# Maturing a nanobody in silico against S-adenosylmethionine decarboxylase

The surface to be covered is a broad strand-built face of the S-adenosylmethionine decarboxylase proenzyme from a Chloroflexota bacterium. It mixes greasy and aromatic patches with histidines, polar side chains and a few acids, and helices and loops border it. The binder is a nanobody, which reaches its target mainly through three loops, CDR1 to CDR3. Every structure and every change in binding described here was computed, not measured.

Target sequence: MHLIIDGYHADSKKISDKSVVYDFLNKHPKEIEMTKLIEPQVYVYRGEKKQDWGISGFVLIAESHISVHTFPDRGYINIDIFSCKNFDITKSEKQVKKIFNINQIKSVVIDRGIDFEDPEEMMREMSNSRTNLSAQVMSNKEKKSGYTND

Starting binder sequence: QVQLVESGGGLVQAGGSLRLSCAASGRTFGILFMGWFRQAPGKEREFVAAIIDLTGSTYYADSVKGRFTISRDNAKNTVYLQMNSLKPEDTAVYYCAALAPEGRGGRPSTYLYWGQGTQVTVSS

A model of the two together, with the target as the first chain:
Amino acid sequence: MHLIIDGYHADSKKISDKSVVYDFLNKHPKEIEMTKLIEPQVYVYRGEKKQDWGISGFVLIAESHISVHTFPDRGYINIDIFSCKNFDITKSEKQVKKIFNINQIKSVVIDRGIDFEDPEEMMREMSNSRTNLSAQVMSNKEKKSGYTND
Amino acid sequence: QVQLVESGGGLVQAGGSLRLSCAASGRTFGILFMGWFRQAPGKEREFVAAIIDLTGSTYYADSVKGRFTISRDNAKNTVYLQMNSLKPEDTAVYYCAALAPEGRGGRPSTYLYWGQGTQVTVSS
């Protein structure tokens, strides 16, 4: 099961705080009945565009993961929750909204192992929806910007 | 999209050594993590080792600590698993994994990519 959350007008103090992101990644695996494989990895991302700085983090859970990317100057946060097990989507959305004080959430749910009416189209939709971030991450690396551990 | 190709598997006697390689290709920019998982017959896939792209920090499952070493060649987008002091319990299909952006549109989403696996068999 794969839950993708886009959060808008999030609390800039919450989403600029590494400890808030770390705590979410450290505790949420247990909330979805999964065990962490590594300690959460949380970094400050600084790009050439000042307003694109933020916190990026992830944690591995079995053969899946949870990731967080924040853009405090834009009030935006993205969260991916991938699990080989089903989990309570509504509970995860409520917890994320509360933890990061998010005004508006948009989400997509993909259920692994269940037939999609058009799996190829769904995979194309997911791939297309992530292309802008991938291009932006690659552009930042080309300009010698990227994630930091400070 | 990221493609992962494992190599270096094979048959080895207990106490021996083997080196696995995983080459990443495609959209390899922004890889956050590369690592190894394994699956023995009739068992669930389990974590073996990981290396974090930004820091080079390494993590190991308790069952392989001190015997296995993960390393990375950034110039070739290749991760290696050096397996020493191999035991029959290490017999499994070993899978390479990478955490990287798959993104479409304006969403900063990441995906865990998998290789096809390489068989490691340790005989007594």

In the starting model, the binder's CDR1 residues L32 and F33 sit on the target's F58, and F33 also reaches L60. CDR2 places Y59 against I38 and Q41, and L54 against Y43. CDR3 runs along the strands: L99 meets F58 and H65, R107 forms a salt bridge with D6, P108 lies among H69, F71, Y76 and N78, and T110 hydrogen-bonds around H65. On the framework, R45 pairs with E63. Each mutant below is compared with the best design so far.

1. Scored in the model, the F33N/E102D mutant is strongly detrimental to predicted binding, so the starting design stays in place. In CDR1, the binder's F33 covers the target's F58 and L60. In CDR3, E102 only grazes M123 and T131. The mutant has no reliable predicted placement, so its new contacts can't be read. A likely problem is that asparagine is smaller and polar, a poor partner for that greasy pair.

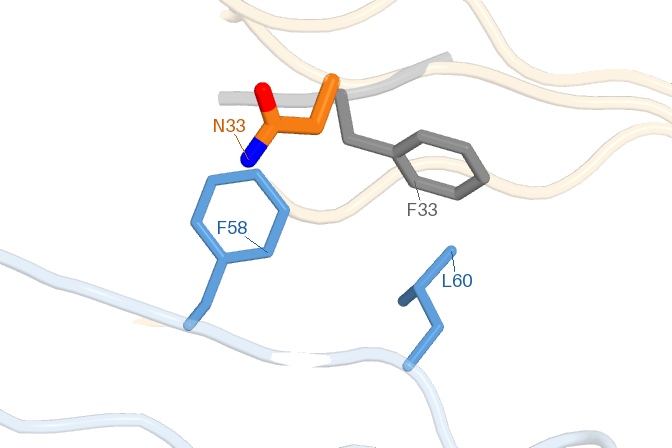
The F33N swap near the target's F58 and L60 (blue), with the old side chain gray, the new one orange, and the mutant laid onto the earlier design's pose. Here and below, any dashes link polar atoms that lie close in one sampled model; the discussion ignores those that don't recur across predictions.

2. Following the L54Y/P108L swaps, predicted binding to the target is greatly enhanced, and this mutant becomes the best design so far. In CDR3, P108 touched H69, F71, Y76 and N78. L108 keeps all but Y76 and adds a backbone hydrogen bond to N78. In CDR2, Y54 holds Y43 but gives up Y147 and T148. The binder also shifts, bringing R107 against V108. Leucine's flexible, greasy side chain probably suits the ground near F71, though the two swaps arrived together.

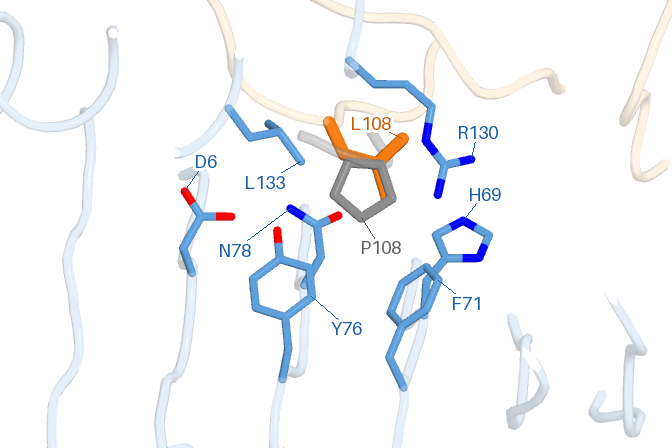
The P108L swap, with the target's H69, F71, Y76 and N78 among the residues drawn.

3. The G106E/L108S mutant shows much poorer predicted binding, and the best design so far is kept. Both residues are in CDR3. G106 lies lightly against the target's L133 and V137, while L108 covers H69, F71 and N78. No dependable pose emerges for the mutant. Serine is small and polar, so it probably can't replace leucine's greasy contact, but the bulk and charge of E106 could be just as much to blame.

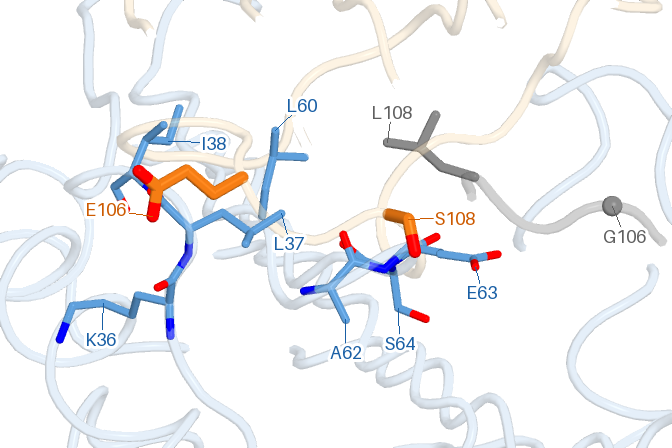
The L108S and G106E swaps, laid onto the earlier design's pose, with the target's L37, L60, E63 and S64 among the residues drawn.

4. All told, the L99S/R104L/T110N/Y111F mutant is predicted to bind the target far more weakly, and it is set aside. All four swaps are in CDR3. S99 exchanges packing on F58 and H65 for a hydrogen bond to H65. L104 gains I4 and I110 but loses E125. N110 keeps its backbone hydrogen bonds to H65 and D80, and F111 keeps H2 but loses M126. Losing greasy contact at 99 is a plausible cost, though four simultaneous swaps can't be separated.

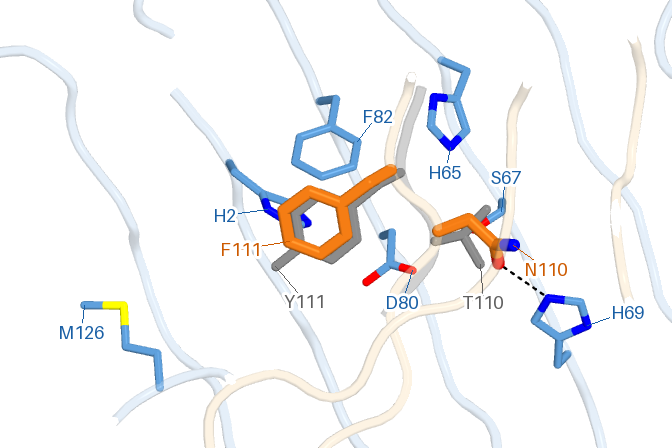
The T110N and Y111F swaps, with the target's H2, H65, S67, H69 and D80 among the residues drawn.

5. Scored the same way, the L108E/T110Y mutant is strongly detrimental to predicted binding, and the best design so far stands. E108 only brushes N78, where L108 had packed on H69, F71 and N78. Y110 keeps the backbone hydrogen bonds to H65 and D80 but loses its packing on S67 and its side-chain hydrogen bond to H69. A charged glutamate is probably a poor match for the aromatic F71, but the larger residue at 110 may also contribute.

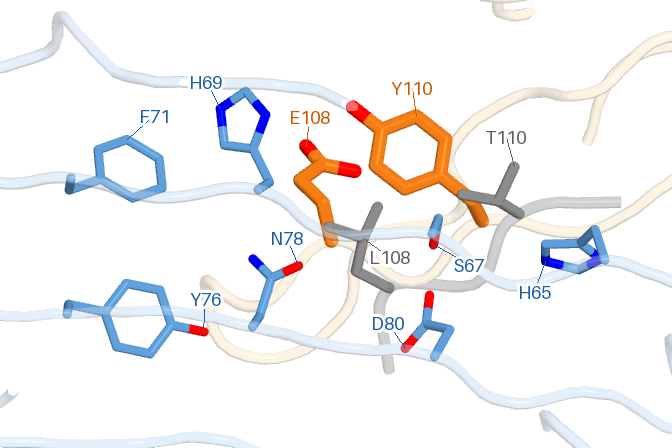
The L108E and T110Y swaps, with the target's H65, S67, H69, F71 and N78 among the residues drawn.

6. Following the L32M/Y54L/G103R/L112I swaps, predicted binding is enhanced, and this mutant is carried forward. In CDR1, M32 gives up Y43 but keeps F58 and adds G57, H69 and Y147. In CDR2, L54 restores the original residue and touches Y43, T148 and N149. In CDR3, I112 settles on S64 and H65, while R103 finds no lasting partner. Methionine's long, flexible side chain may explain the wider reach at 32, but no single swap can claim the gain.

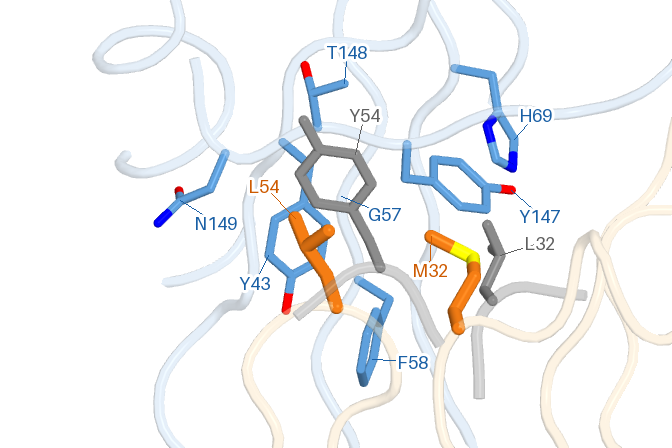
The L32M and Y54L swaps, with the target's Y43, F58, H69, Y147 and T148 among the residues drawn.

7. The P101G/R104S mutant shows poorer predicted binding, so the best design so far is unchanged. In CDR3, P101 had rested on H69, and G101 touches nothing steadily. Position 104 has no lasting contact before or after. R103 gains packing on Y45 and a hydrogen bond to S56, but R107 loses its salt bridge with D6 and L108 its backbone hydrogen bond to N78. Glycine is more flexible than proline, which may loosen the loop.

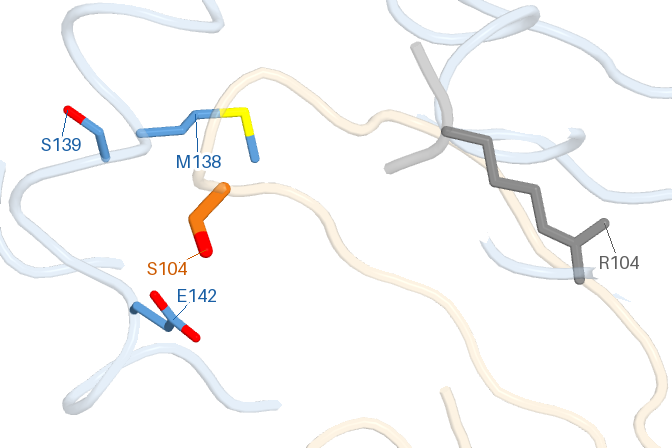
The R104S swap, with the old binder laid onto the new pose and the target's M138, S139 and E142 drawn.

8. All told, the L54F/Y111L mutant is predicted to bind the target more strongly, and it becomes the best design so far. In CDR2, F54 packs on Y43 alone, giving up T148 and N149. In CDR3, L111 keeps H2 and adds F82. Elsewhere, P101 leaves H69 and T110 loses a hydrogen bond to S67. An aromatic ring facing the target's Y43 may help, but the contacts explain the gain only in part, and the two swaps aren't separated.

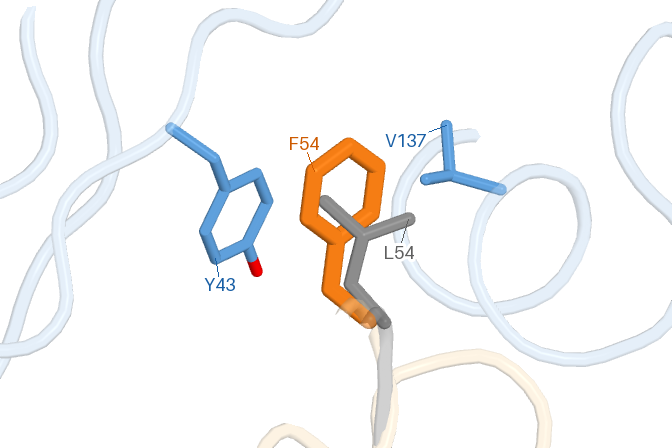
The L54F swap, with the old binder laid onto the new pose and the target's Y43 and V137 drawn.

9. Scored next, the I31T/L99I mutant is strongly detrimental to predicted binding, and it is dropped. In CDR1, position 31 has no steady contact with the target before or after. In CDR3, I99 still packs on F58 and H65, just as L99 did. The binder shifts, yet the listed contacts don't account for so large a loss.

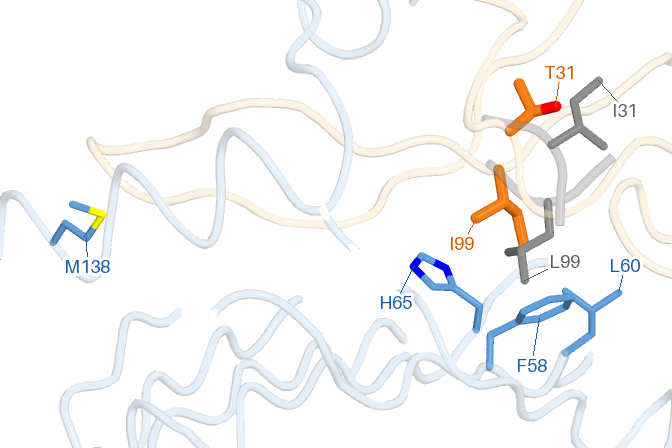
The L99I and I31T swaps, with the target's F58, L60, H65 and M138 drawn.

10. Following the Y59R/R103N swaps, predicted binding is greatly reduced, and the best design so far remains. In CDR2, Y59 had packed on I38, E39 and Q41, with hydrogen bonds to E39 and Q41. R59 merely grazes Q41. In CDR3, N103 improves on R103's light touch, packing on S127 and hydrogen-bonding to N128. That gain apparently doesn't make up for the lost tyrosine, whose ring and hydroxyl arginine lacks.

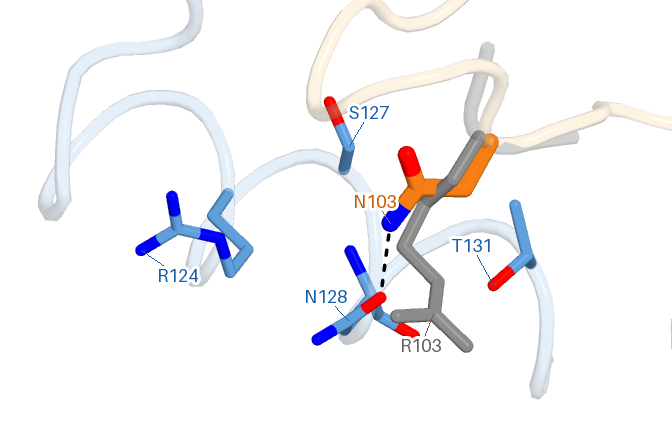
The R103N swap, with the target's R124, S127, N128 and T131 drawn.

11. The F33I/R103F mutant shows much poorer predicted binding, and it goes no further. I33 still packs on F58 and L60, while F103 loses the faint touch R103 had on S127 and N128. Elsewhere, M32 leaves Y43 and G57, and R45 loses its salt bridge with E63. Isoleucine is greasy but has no aromatic ring, which may matter beside F58, though the swap at 103 clouds the comparison.

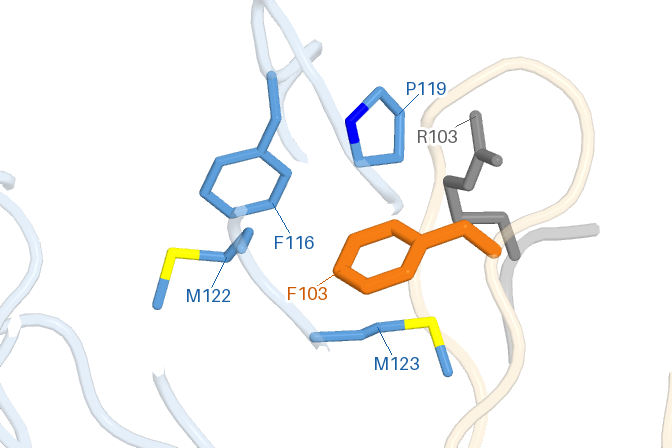
The R103F swap, with the old binder laid onto the new pose and the target's F116, P119, M122 and M123 drawn.

12. All told, the S109G/T110A mutant is predicted to bind the target far more weakly, and the best design so far is retained. Both swaps are in CDR3. G109 loses the hydrogen bond S109 made to D80. A110 keeps a backbone hydrogen bond to H65 but loses the one to D80, along with packing on S67 and a side-chain hydrogen bond to H69. Glycine and alanine have no hydroxyl group, which probably accounts for part of the loss.

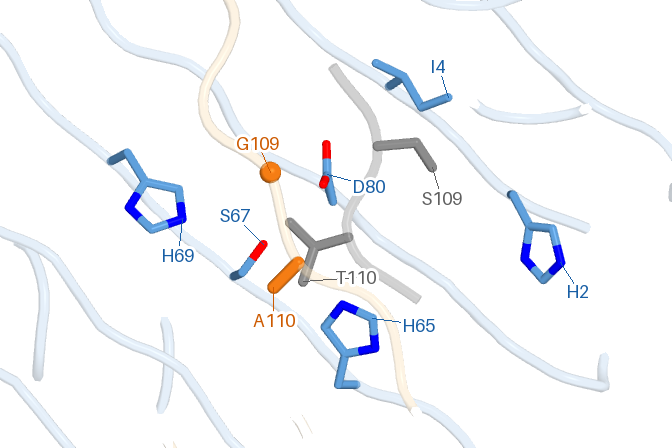
The T110A and S109G swaps, with the target's H65, S67, H69 and D80 among the residues drawn.

13. Scored in turn, the Y59M/L99K mutant is strongly detrimental to predicted binding, so nothing is carried forward. Y59 had gripped I38, E39 and Q41, and L99 had packed on F58 and H65. The model can't place this mutant with confidence, so its contacts are unknown. Methionine can't replace tyrosine's hydroxyl, but a charged lysine facing F58 is an equally plausible cause.

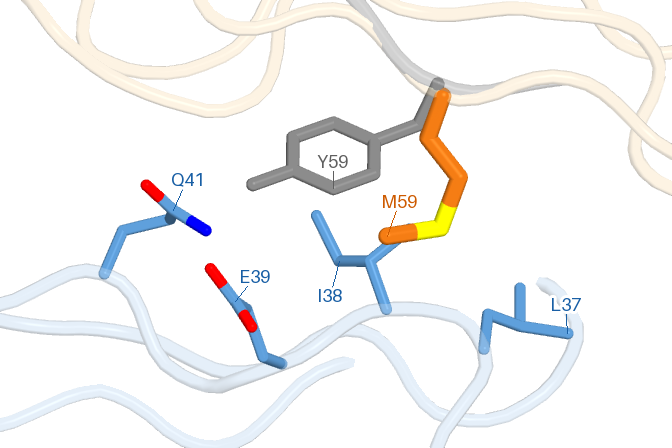
The Y59M swap, laid onto the earlier design's pose, with the target's L37, I38, E39 and Q41 drawn.

14. Following the T28V/M32V swaps, predicted binding is greatly reduced, and the best design so far holds. Both residues are in CDR1. Position 28 has no lasting contact either way. M32 had touched Y43, G57, F58 and H69, and V32 keeps only F58. Y59 also loses its hydrogen bond to E39. Valine is shorter than methionine, so it probably can't span the same patch.

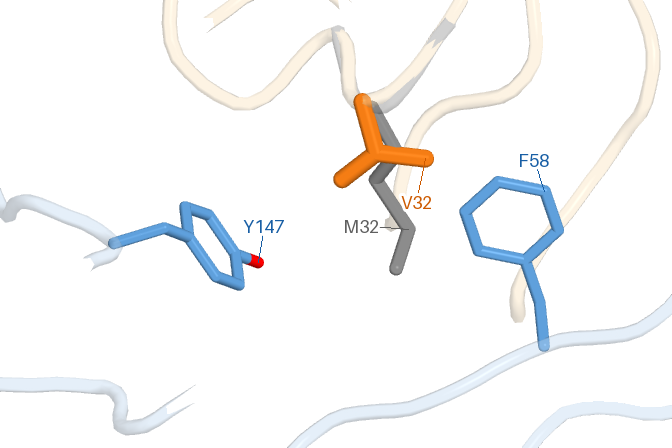
The M32V swap, with the old binder laid onto the new pose and the target's F58 and Y147 drawn.

15. The G105N/R107N mutant shows essentially unchanged predicted binding, and the best design so far is kept. Both residues are in CDR3. Position 105 makes no steady contact before or after. R107 had packed on I4 and V108 and formed a salt bridge with D6, whereas N107 only grazes D6. Losing that charge pair might be expected to hurt, and the contacts don't show why it makes so little difference.

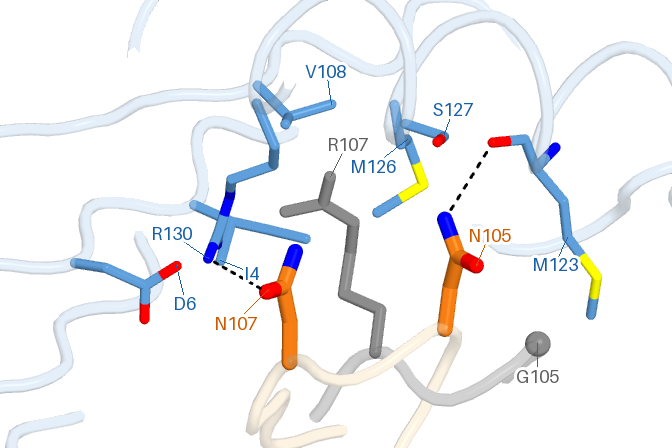
The R107N and G105N swaps, with the target's I4, D6 and V108 among the residues drawn.

16. All told, the I52T/Y59N mutant is predicted to bind the target far more weakly, and it is discarded. Both swaps are in CDR2. T52 still packs on Q41, as I52 did. N59 keeps I38 but loses E39 and Q41, including both hydrogen bonds, and M32 leaves Y43. Asparagine is polar but smaller than tyrosine and has no ring, so it probably can't cover the same ground.

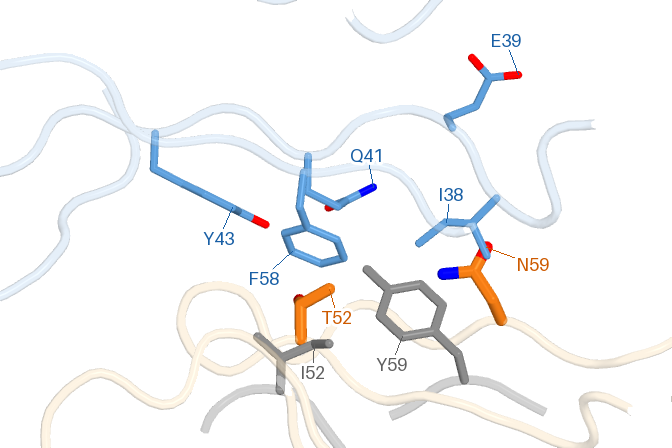
The Y59N and I52T swaps, with the target's I38, E39, Q41, Y43 and F58 drawn.

17. Scored against the same design, the I52A/L108S mutant is strongly detrimental to predicted binding, and the best design so far stays as it was. A52 barely reaches Q41. S108 keeps the backbone hydrogen bond to N78 but loses leucine's packing on H69 and N78. Y59 also loses its hydrogen bond to E39. The backbone bond alone seems not to be enough, probably because serine is too small and polar to fill leucine's place.

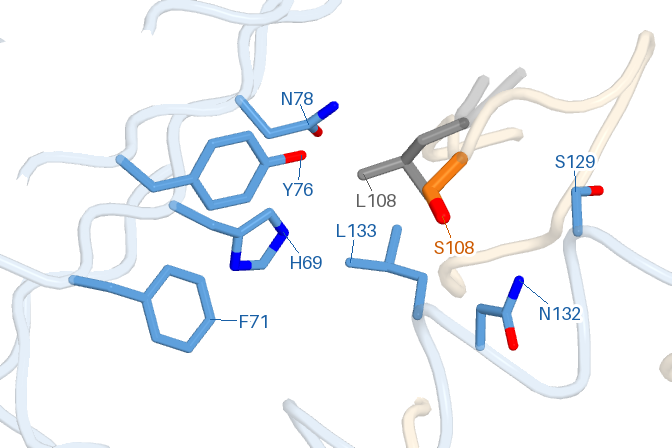
The L108S swap, with the target's H69, F71, Y76 and N78 among the residues drawn.

The overall best is therefore the mutant from paragraph 8, predicted to bind far better than the starting design. It differs from the start by L32M, L54F, G103R, P108L, Y111L and L112I.

Final binder sequence: QVQLVESGGGLVQAGGSLRLSCAASGRTFGIMFMGWFRQAPGKEREFVAAIIDFTGSTYYADSVKGRFTISRDNAKNTVYLQMNSLKPEDTAVYYCAALAPERRGGRLSTLIYWGQGTQVTVSS

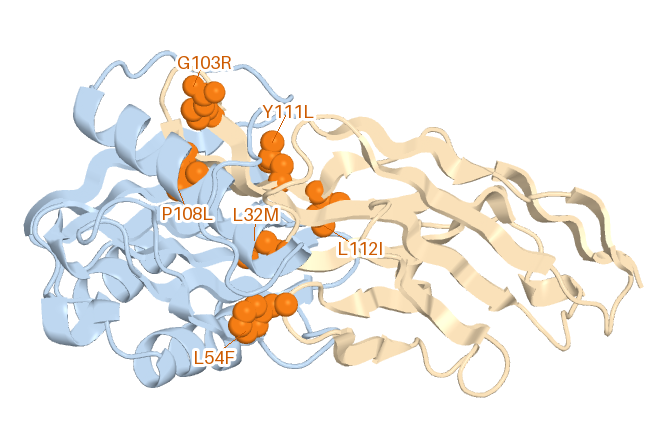
The whole final complex, with the target pale blue, the binder pale orange, and the side chains that differ from the start shown as orange spheres.

What does this target want from a binder? The predictions favor a greasy CDR3 residue at 108, over H69 and N78. Leucine entered with a large gain, while every mutant with serine or glutamate there fell sharply. They also favor tyrosine at 59, which combines a ring with hydrogen bonds to E39 and Q41; arginine, methionine and asparagine all appeared in much weaker mutants.

Around F58, the predictions favor keeping phenylalanine at 33, leucine at 99 and a long, flexible methionine at 32. Polar or charged replacements at 33 and 99 did badly, but so did mutants carrying isoleucine at either position, so greasiness alone may not be enough. At 109 and 110, the small hydroxyl residues serine and threonine look worth keeping for their hydrogen bonds near H65, H69 and D80.

Some positions look more forgiving. At 54, facing Y43, leucine, tyrosine and phenylalanine all appeared in improved designs, and 107 could lose its salt bridge with D6 at little predicted cost. The things to avoid are charge or small polar groups at 108, and shrinking the side chains at 32 or 59. Nearly all of these swaps were tried in company, so each lesson is a strong hint, not a proof, and whether any of these designs really binds is still unknown.